# Side-chain choices in a minibinder against a DinB-like protein

How can a small protein cover a surface where oily and charged side chains lie side by side? This largely helical site on a bacterial DinB-like domain-containing protein posed that problem. Burying its hydrophobic groups could pay, but drawing water away from the neighboring acids and arginines would carry a cost unless they found new partners. All structures and binding outcomes here were computed, and none was measured in an experiment.

Target sequence: MRSSRWWRRELSRLGSSLQETGMAEDKNALLQHYRKMRQDILAAIDGLSDELMTEPSLDGWSVKDHLAHLSLWDEIRAGEVLRISAGHDSAWRIDGEQDAAYNAIGHDLRLGLSVEQVRWEFETSRQRLLDAIATATPRGLDASLYGEAGLHSTHEAEHTGWIKRWRGEKGV

Starting binder, 72 residues: RSRNYSERARRILREHPELKRELDEVFDNVSAPDARERFKAAADRIIALDPDAADLALILYTFLERQREFNR

In silico complex, binder last:
């Protein structure tokens, strides 16, 4: 029923939705949000030895694995900002089950990396995200155009809380 | 966490060990002058096997570029 007529109606509705997306995110507030979350997580891991950073006792992952995971999503989100700013659709409109599959692949790729490299990637990927947001067009600041990666994410703050709780439990 | 989706993603490389070997060789020497070309060839084969794997190829490419940048 929807194969031939549905897409034409969706394109028309998409055009109307674009007009409604004048509720773009505040660019400076978004940059400050990501900078603040990064300040918080860097404070949360401050003073951990490489041995503690690699201990896989935080829900089966190490702190290093959590940082690598966040680095993956910063890279995905940065690419989405650039793609959507350029007028393209989100490439990351997948449901949570597909997200789990990509999380597993990203984890496997980074499992053997050193703490030094993961820390470097953690900083580099955030800088790419901040640069992408800084150059975003009004379209790129319209959160309604984003898929599962999301434009405004609070997920890093959740990992910060888990790391803090884990440190408290270990007495480190 | 969905075991089915995780197993599906890993299945492509497990069922195609020559592709995994090619990717392993690329990632063992990310600074090689042909690393990007070899990666693209492997990624094109992955997408040919599963057209929905384009996002996987993007993840792998981003990782290759960070590895190359880090090792400069």
């Amino acid at each position: 029923m929807r194969s031939s007529r549905w897409w034409r109606r969706e394109l028309s509705r998409l055009g109307s939705s674009l007009q409604e997306t004048g509720m773009a995110e505040d660019k400076n507030a978004l940059l400050q949000h990501y900078r603040k979350m990064r300040q918080d997580i860097l404070a949360a891991i401050d003073g951990l030895s490489d041995e503690l950073m690699t201990e896989p006792s935080l829900d089966g992952w190490s702190v290093k694995d959590h940082l690598a995971h966040l680095s993956l999503w910063d890279e995905i989100r940065a690419g989405e900002v650039l793609r959507i700013s350029a007028g393209h659709d989100s490439a990351w409109r997948i449901d949570g089950e597909q997200d789990a599959a990509y999380n597993a692949i990203g984890h496997d790729l980074r499992l053997g990396l050193s703490v030094e490299q993961v820390r470097w990637e953690f900083e580099t990927s955030r800088q790419r995200l901040l640069d992408a947001i800084a150059t975003a067009t009004p379209r790129g600041l319209d959160a309604s155009l984003y898929g599962e990666a999301g434009l405004h994410s609070t997920h890093e703050a959740e990992h910060t809380g888990w790391i803090k709780r884990w440190r408290g439990e270990k007495g480190v | 966490r969905s075991r089915n989706y995780s197993e599906r993603a890993r299945r492509i490389l497990r069922e195609h060990p020559e592709l995994k070997r090619e990717l392993d060789e690329v990632f063992d020497n990310v600074s090689a002058p042909d690393a990007r070309e070899r990666f693209k060839a492997a990624a094109d084969r992955i997408i040919a096997l599963d057209p929905d794997a384009a996002d996987l190829a993007l993840i792998l490419y981003t990782f290759l570029e960070r590895q190359r940048e880090f090792n400069r």

The starting binder met the target mainly through helix 4, from D55 to F70. Along that helix, binder F63 lay against target L109, R110 and L113, while from helix 1, binder R10 formed a salt bridge with target D108. Every substitution below was made in the binder.

## 1. R66→E + F70→I

In helix 4, R66 formed a salt bridge with target E75, touched W120 and E121, and lay near the like charge of R128. Binder F70 rested on target E116, Q117 and W120. The mutant ranked far lower than the start, and no reliable binding arrangement emerged. An acid facing target E75 and the loss of an aromatic ring could each have hurt, but their effects were not separated.

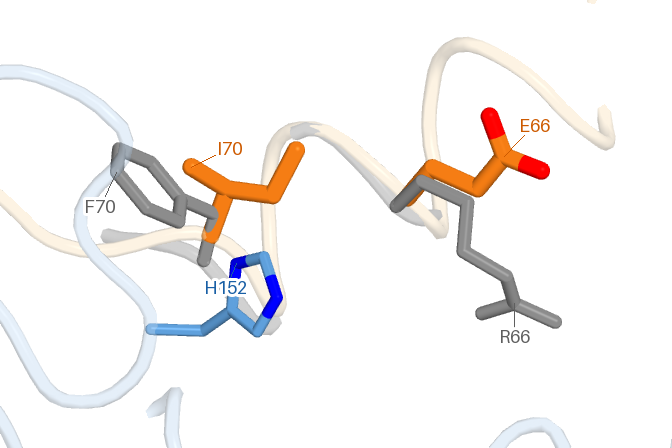
R66→E + F70→I with target H152, the old binder overlaid on the new pose; old side chains are gray, new ones orange and target residues blue. Throughout, dashed lines are the polar contacts of just the one model drawn; the discussion ignores those that don't recur across predictions.

## 2. A57→L + L58→D

Neither A57 nor L58, both in helix 4, had a persistent target contact. The pair of substitutions was computed to be favorable and was carried forward. The new residues made no lasting contact either, and binder R66 lost some packing against target E75, so the contacts did not explain the gain.

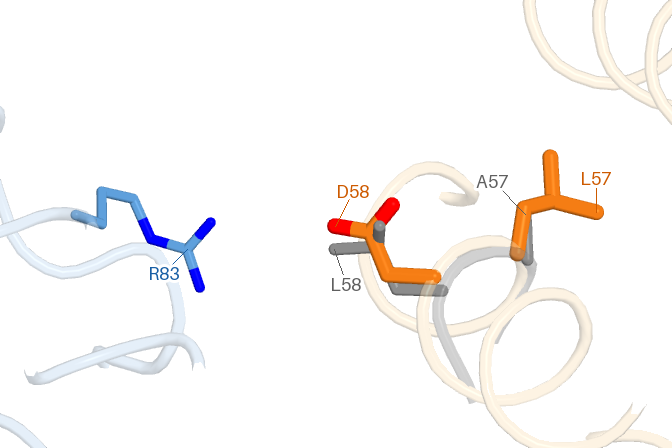
A57→L + L58→D, shown with target R83.

## 3. L60→A

L60, in helix 4, leaned on target L109. With alanine there, the mutant ranked far higher and became the best design so far.

A60 only grazed target L109, and the binder shifted. Binder F27 now reached target L109, binder D55 hydrogen-bonded to target Y102, and binder L56 met target A101, although binder R66 left target W120. The leucine had probably held the binder away from a better overall fit.

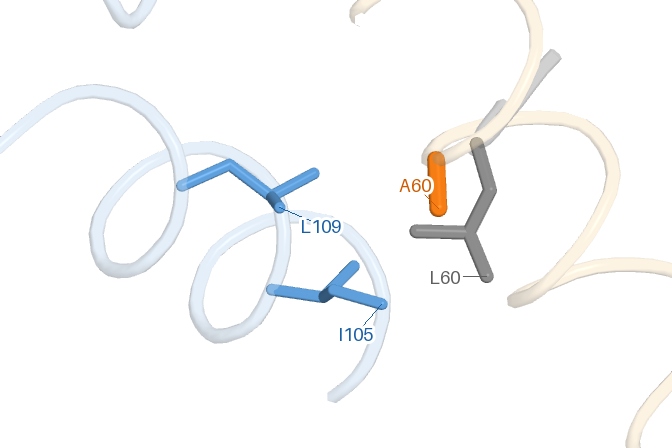
L60→A, shown with target I105 and L109.

## 4. R66→V

Binder R66 now lay against target E75 and R128, forming a salt bridge with the former. Valine was computed to be strongly unfavorable, and the binder could not be placed with confidence. The long, positive side chain apparently contributed more than its closeness to target R128 cost.

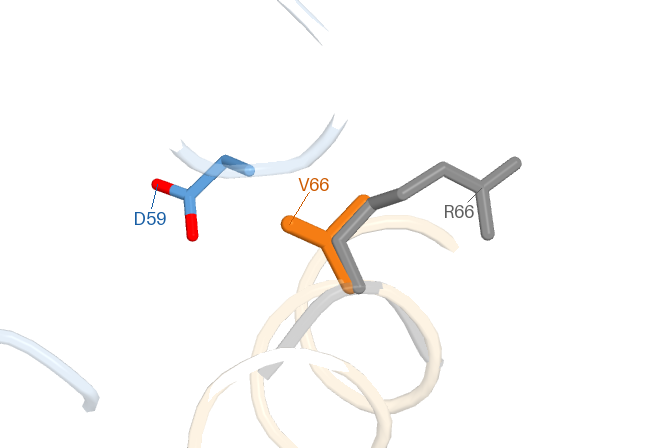
R66→V with target D59, the old binder overlaid on the new pose.

## 5. F27→L

From helix 2, F27 touched target L109. The leucine mutant ranked far below the best design so far and had no well-defined pose. Although still hydrophobic, leucine may have lacked the reach or flat shape needed to meet the target or support the binder's own helices.

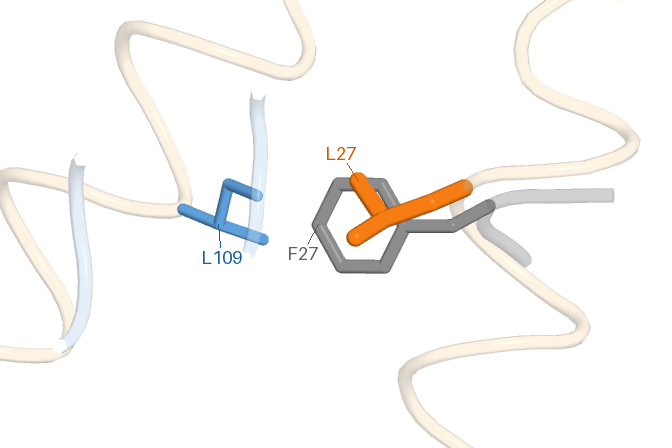
F27→L, shown with target L109.

## 6. R1→M + N4→D

In the binder's N-terminal loop, R1 touched target Q98, while N4 had no regular partner on the target. The ranking was essentially unchanged, and the pair was not kept. Neither new residue held a target contact, and binder S6 lost touch with target A101. These peripheral contacts seemed to count for little.

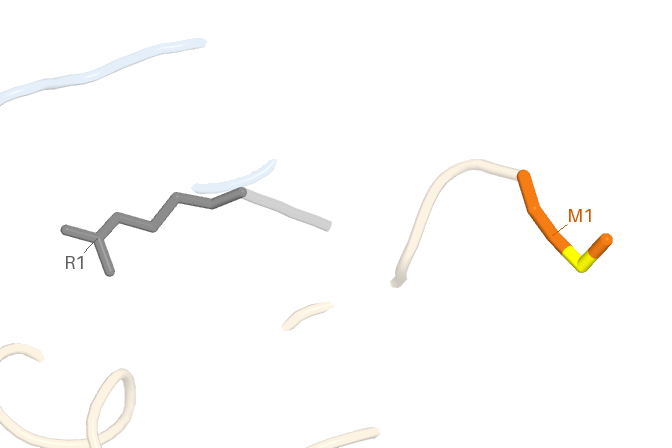
R1→M, the old binder overlaid on the new pose, with no target residue near enough to draw.

## 7. T62→I + R66→V

T62 and R66, a turn apart in helix 4, both contacted target E75, with R66 supplying the salt bridge and also touching target R128. Replacing both lowered the ranking sharply.

In a shifted pose, I62 met target L72 and E75, and V66 met target E75 and E121. Binder S6 and F27 lost their contacts with target A101 and L109, respectively. Since R66→V alone had been very unfavorable, the missing salt bridge could account for the drop, leaving the effect of I62 unknown.

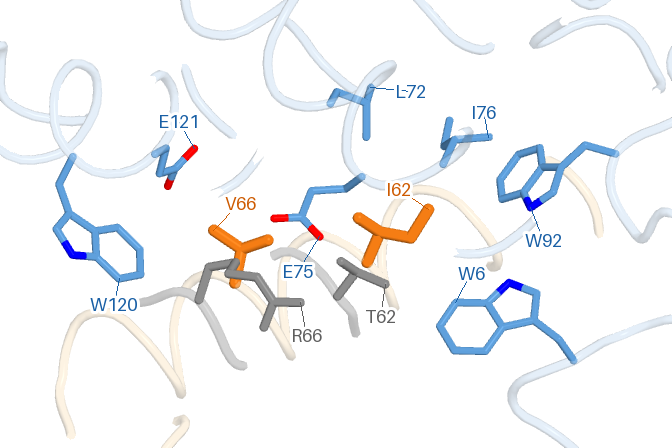
T62→I + R66→V, with target residues including L72, E75, W120 and E121.

## 8. R1→M + E69→A

Loop residue R1 touched target Q98, and E69, near the end of helix 4, lay against target W120. This combination was computed to be highly unfavorable.

The binder moved, with A69 still on target W120 and M1 making no steady contact. Because R1→M had been tolerated in mutant 6, E69→A was the likelier cause, though it was never tested alone. Glutamate may have helped offset the neighboring positive charges of binder R66 and target R128.

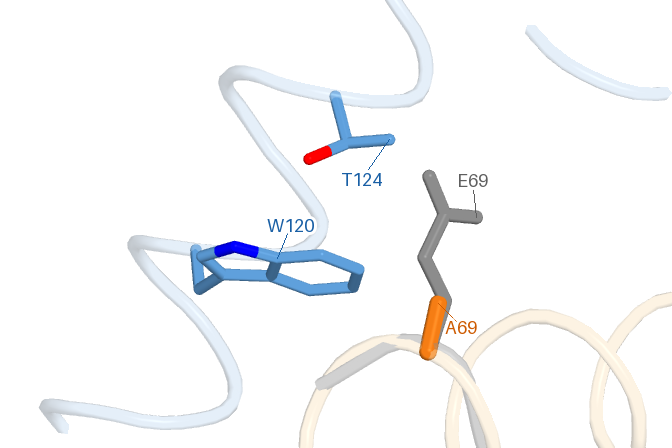
E69→A, shown with target W120 and T124.

## 9. R66→Y

Tyrosine replaced the binder arginine that paired with target E75 beside R128. The mutant ranked far lower. In an altered pose, Y66 hydrogen-bonded to target E75 and R128 and also lay against W120, E121 and T124. This broad set of neutral contacts apparently could not replace the charge pair.

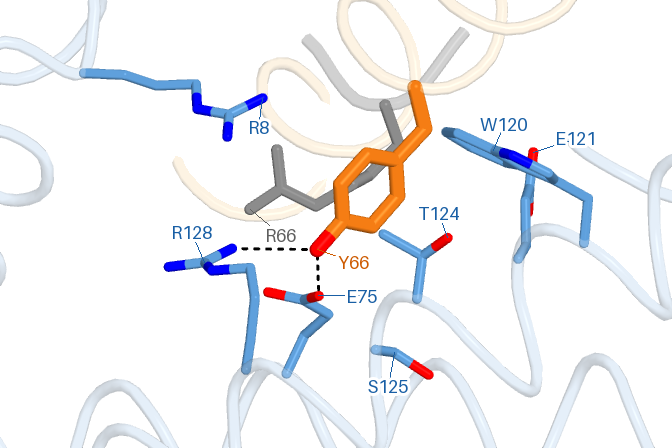
R66→Y, with target residues including E75, W120, E121, T124 and R128.

## 10. S6→I

S6, a small polar residue in helix 1, touched target A101. Isoleucine was computed to be strongly favorable, and this mutant became the best design so far.

I6 spanned target A101, A104 and I105, a nonpolar patch that a branched hydrocarbon probably covered better than serine could. Binder R3 also gained a salt bridge to target D95, binder Y5 met target E97, and binder D55 hydrogen-bonded to target Q98. The gain came despite lost contacts between binder F27 and target L109, and between binder I59 and target W92.

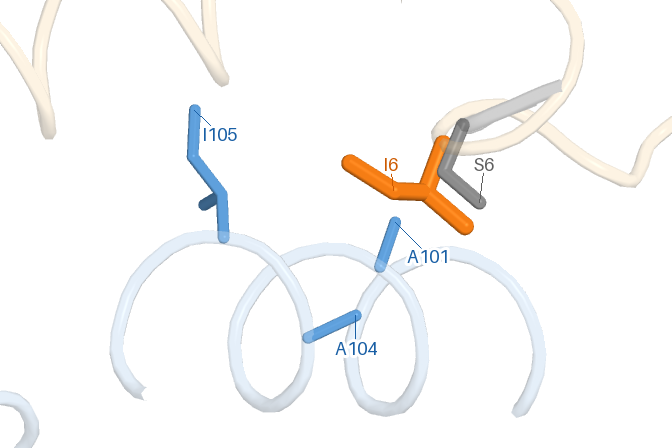
S6→I, shown with target A101, A104 and I105.

## 11. R66→F + F70→L

Binder R66 still paired with target E75 beside R128, and binder F70 rested on target Q117 and W120. The double mutant fell far below the best design so far, with no dependable pose. As in mutant 1, the positive charge at 66 and the ring at 70 disappeared together, and either loss may have contributed.

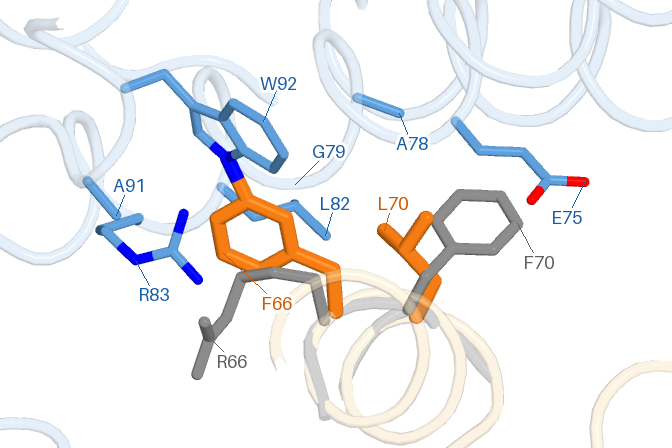
R66→F + F70→L with target residues including E75, L82, R83 and W92, the old binder overlaid on the new pose.

## 12. F70→Y

This substitution added a hydroxyl to the binder ring that lay on target Q117 and W120. The mutant ranked about level, and phenylalanine stayed. Y70 kept the same partners, suggesting that the ring did the work and the hydroxyl added little.

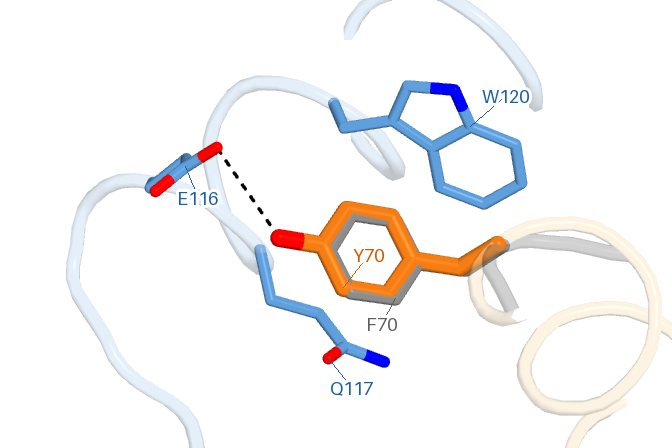
F70→Y, shown with target E116, Q117 and W120.

## 13. L56→Y

Early in helix 4, L56 nestled against target A101, Y102 and I105. Tyrosine ranked much lower.

Y56 retained only target I105, and the pose changed. Binder Y5 moved from target E97 to A101, binder I6 lost target A101, and the salt bridge from binder R3 to target D95 broke. The larger ring probably did not fit where helices 1 and 4 shared a patch of the target.

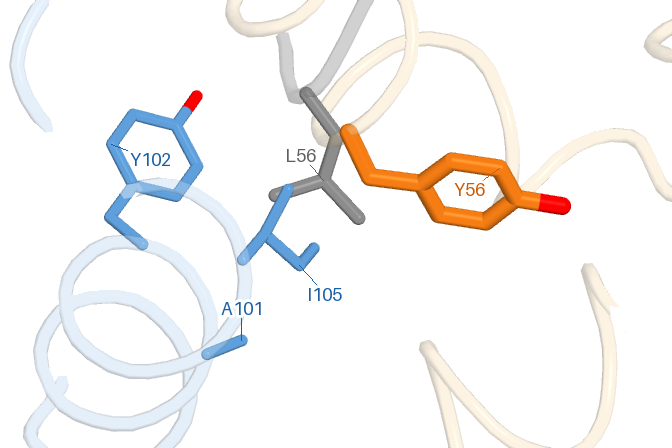
L56→Y, shown with target A101, Y102 and I105.

## 14. Q67→Y

Q67, in helix 4, hydrogen-bonded to target Q117. The substitution was computed to be very unfavorable.

Y67 lay against target L113 and Q117 without that bond. Binder F27 regained target L109, but binder R10 lost its salt bridge to target D108, and binder R3 and I6 lost target E97 and A104, respectively. The added bulk seemed to cost both a local polar interaction and distant contacts.

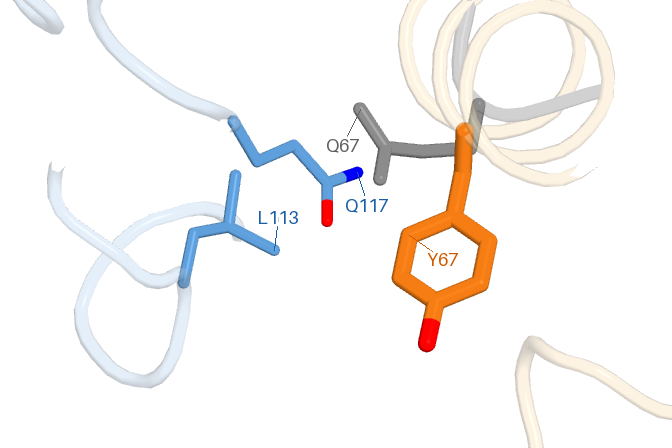
Q67→Y, shown with target L113 and Q117.

## 15. I59→Y

I59, in helix 4, sat among target L72, Y102 and I105. The ranking dropped steeply with tyrosine.

Y59 kept those partners, reached target G106 and L109, and hydrogen-bonded to target R110. However, the binder shifted: its R3 and Y5 lost their links to target D95 and E97, and its D55 lost the hydrogen bond to target Q98 while gaining a backbone one to Y102. Accommodating the ring likely sacrificed more elsewhere than it won locally.

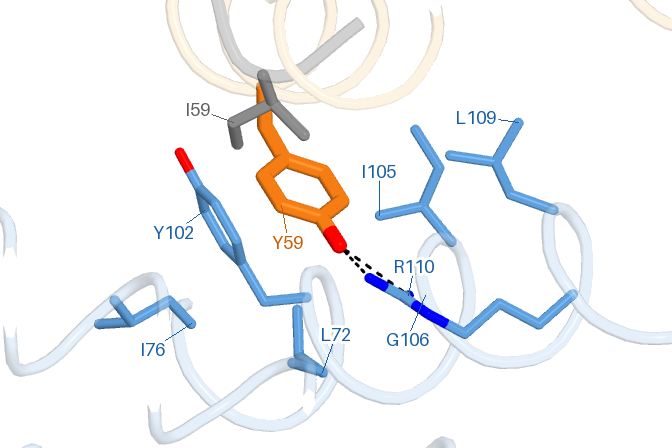
I59→Y, with target residues including L72, Y102, I105, L109 and R110.

## 16. F70→K

Lysine took the place of the binder ring on target Q117 and W120. It was computed to be strongly unfavorable, and the binder's placement became uncertain. Given the tolerance for tyrosine, a flexible, charged chain was probably a poor substitute for a flat aromatic face.

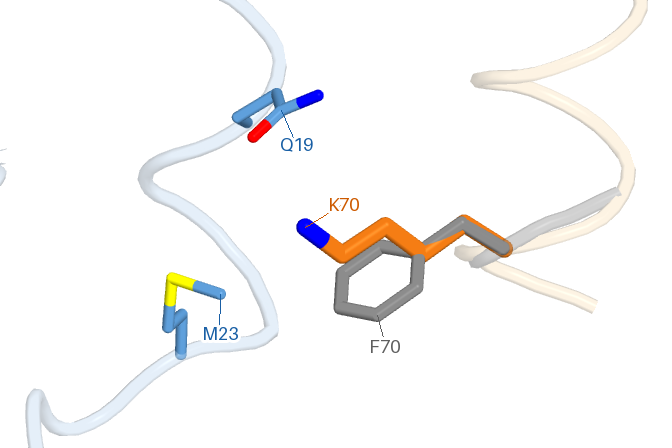
F70→K with target Q19 and M23, the old binder overlaid on the new pose.

## 17. I6→S + R21→A

Binder I6 covered target A101, A104 and I105, whereas binder R21, in helix 2, had no stable target contact. The mutant ranked far lower.

S6 merely brushed target A101 and I105, and as the pose shifted, binder R3 and Y5 lost their contacts with target D95 and E97. This largely mirrored mutant 10, pointing to the return of serine as the cause, although a contribution from R21→A could not be excluded.

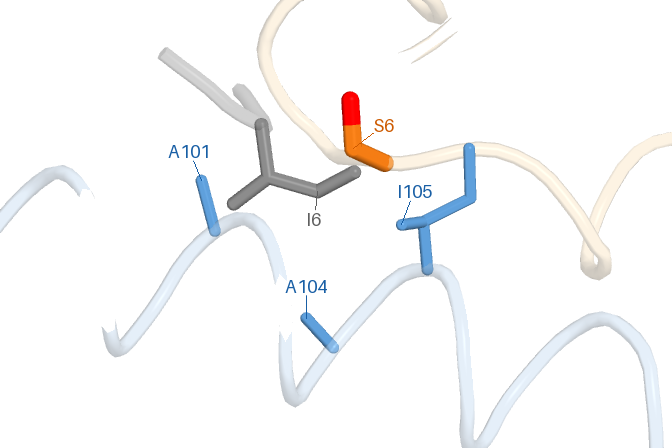
I6→S, shown with target A101, A104 and I105.

## What the target wanted from a binder

The best design overall was mutant 10, carrying S6→I + A57→L + L58→D + L60→A. It ranked far higher than the start, and its interface was predicted with confidence.

Final sequence: RSRNYIERARRILREHPELKRELDEVFDNVSAPDARERFKAAADRIIALDPDAADLLDIAYTFLERQREFNR

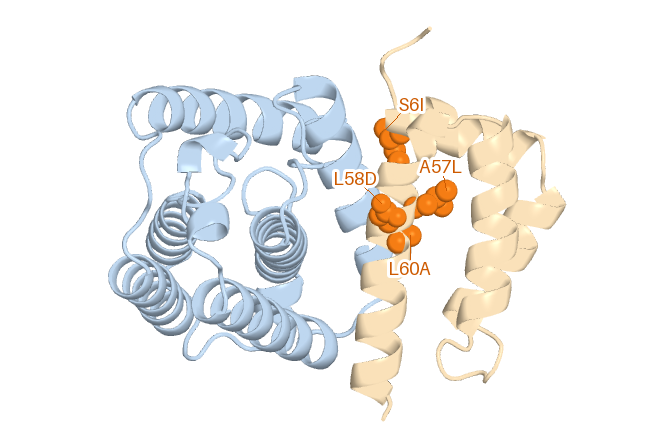
The final complex, with the target pale blue, the binder pale orange and side chains that differ from the start as orange spheres.

The predictions favored branched aliphatic side chains, binder I6, L56 and I59, on the nonpolar surface around target A101, Y102 and I105, together with a small alanine at binder position 60. Farther along helix 4, they favored arginine at 66 for target E75, glutamine at 67 for target Q117, and phenylalanine or tyrosine at 70 for target W120. Glutamate at 69, which formed a salt bridge with target R128 in the final model, probably helped too.

Phenylalanine was preferred to leucine at binder position 27, and binder L57 and D58 were favored as a pair for no evident reason. Binder R3, Y5, R10, D55, T62 and F63 completed the modelled interface, but none was varied alone.

The predictions argued against tyrosine at binder positions 56, 59 and 67, serine at 6, lysine at 70, and every tested replacement of R66. Extra local contacts did not ensure a higher rank, and the favored side chains appeared to be those that let helices 1 and 4 sit on the target together.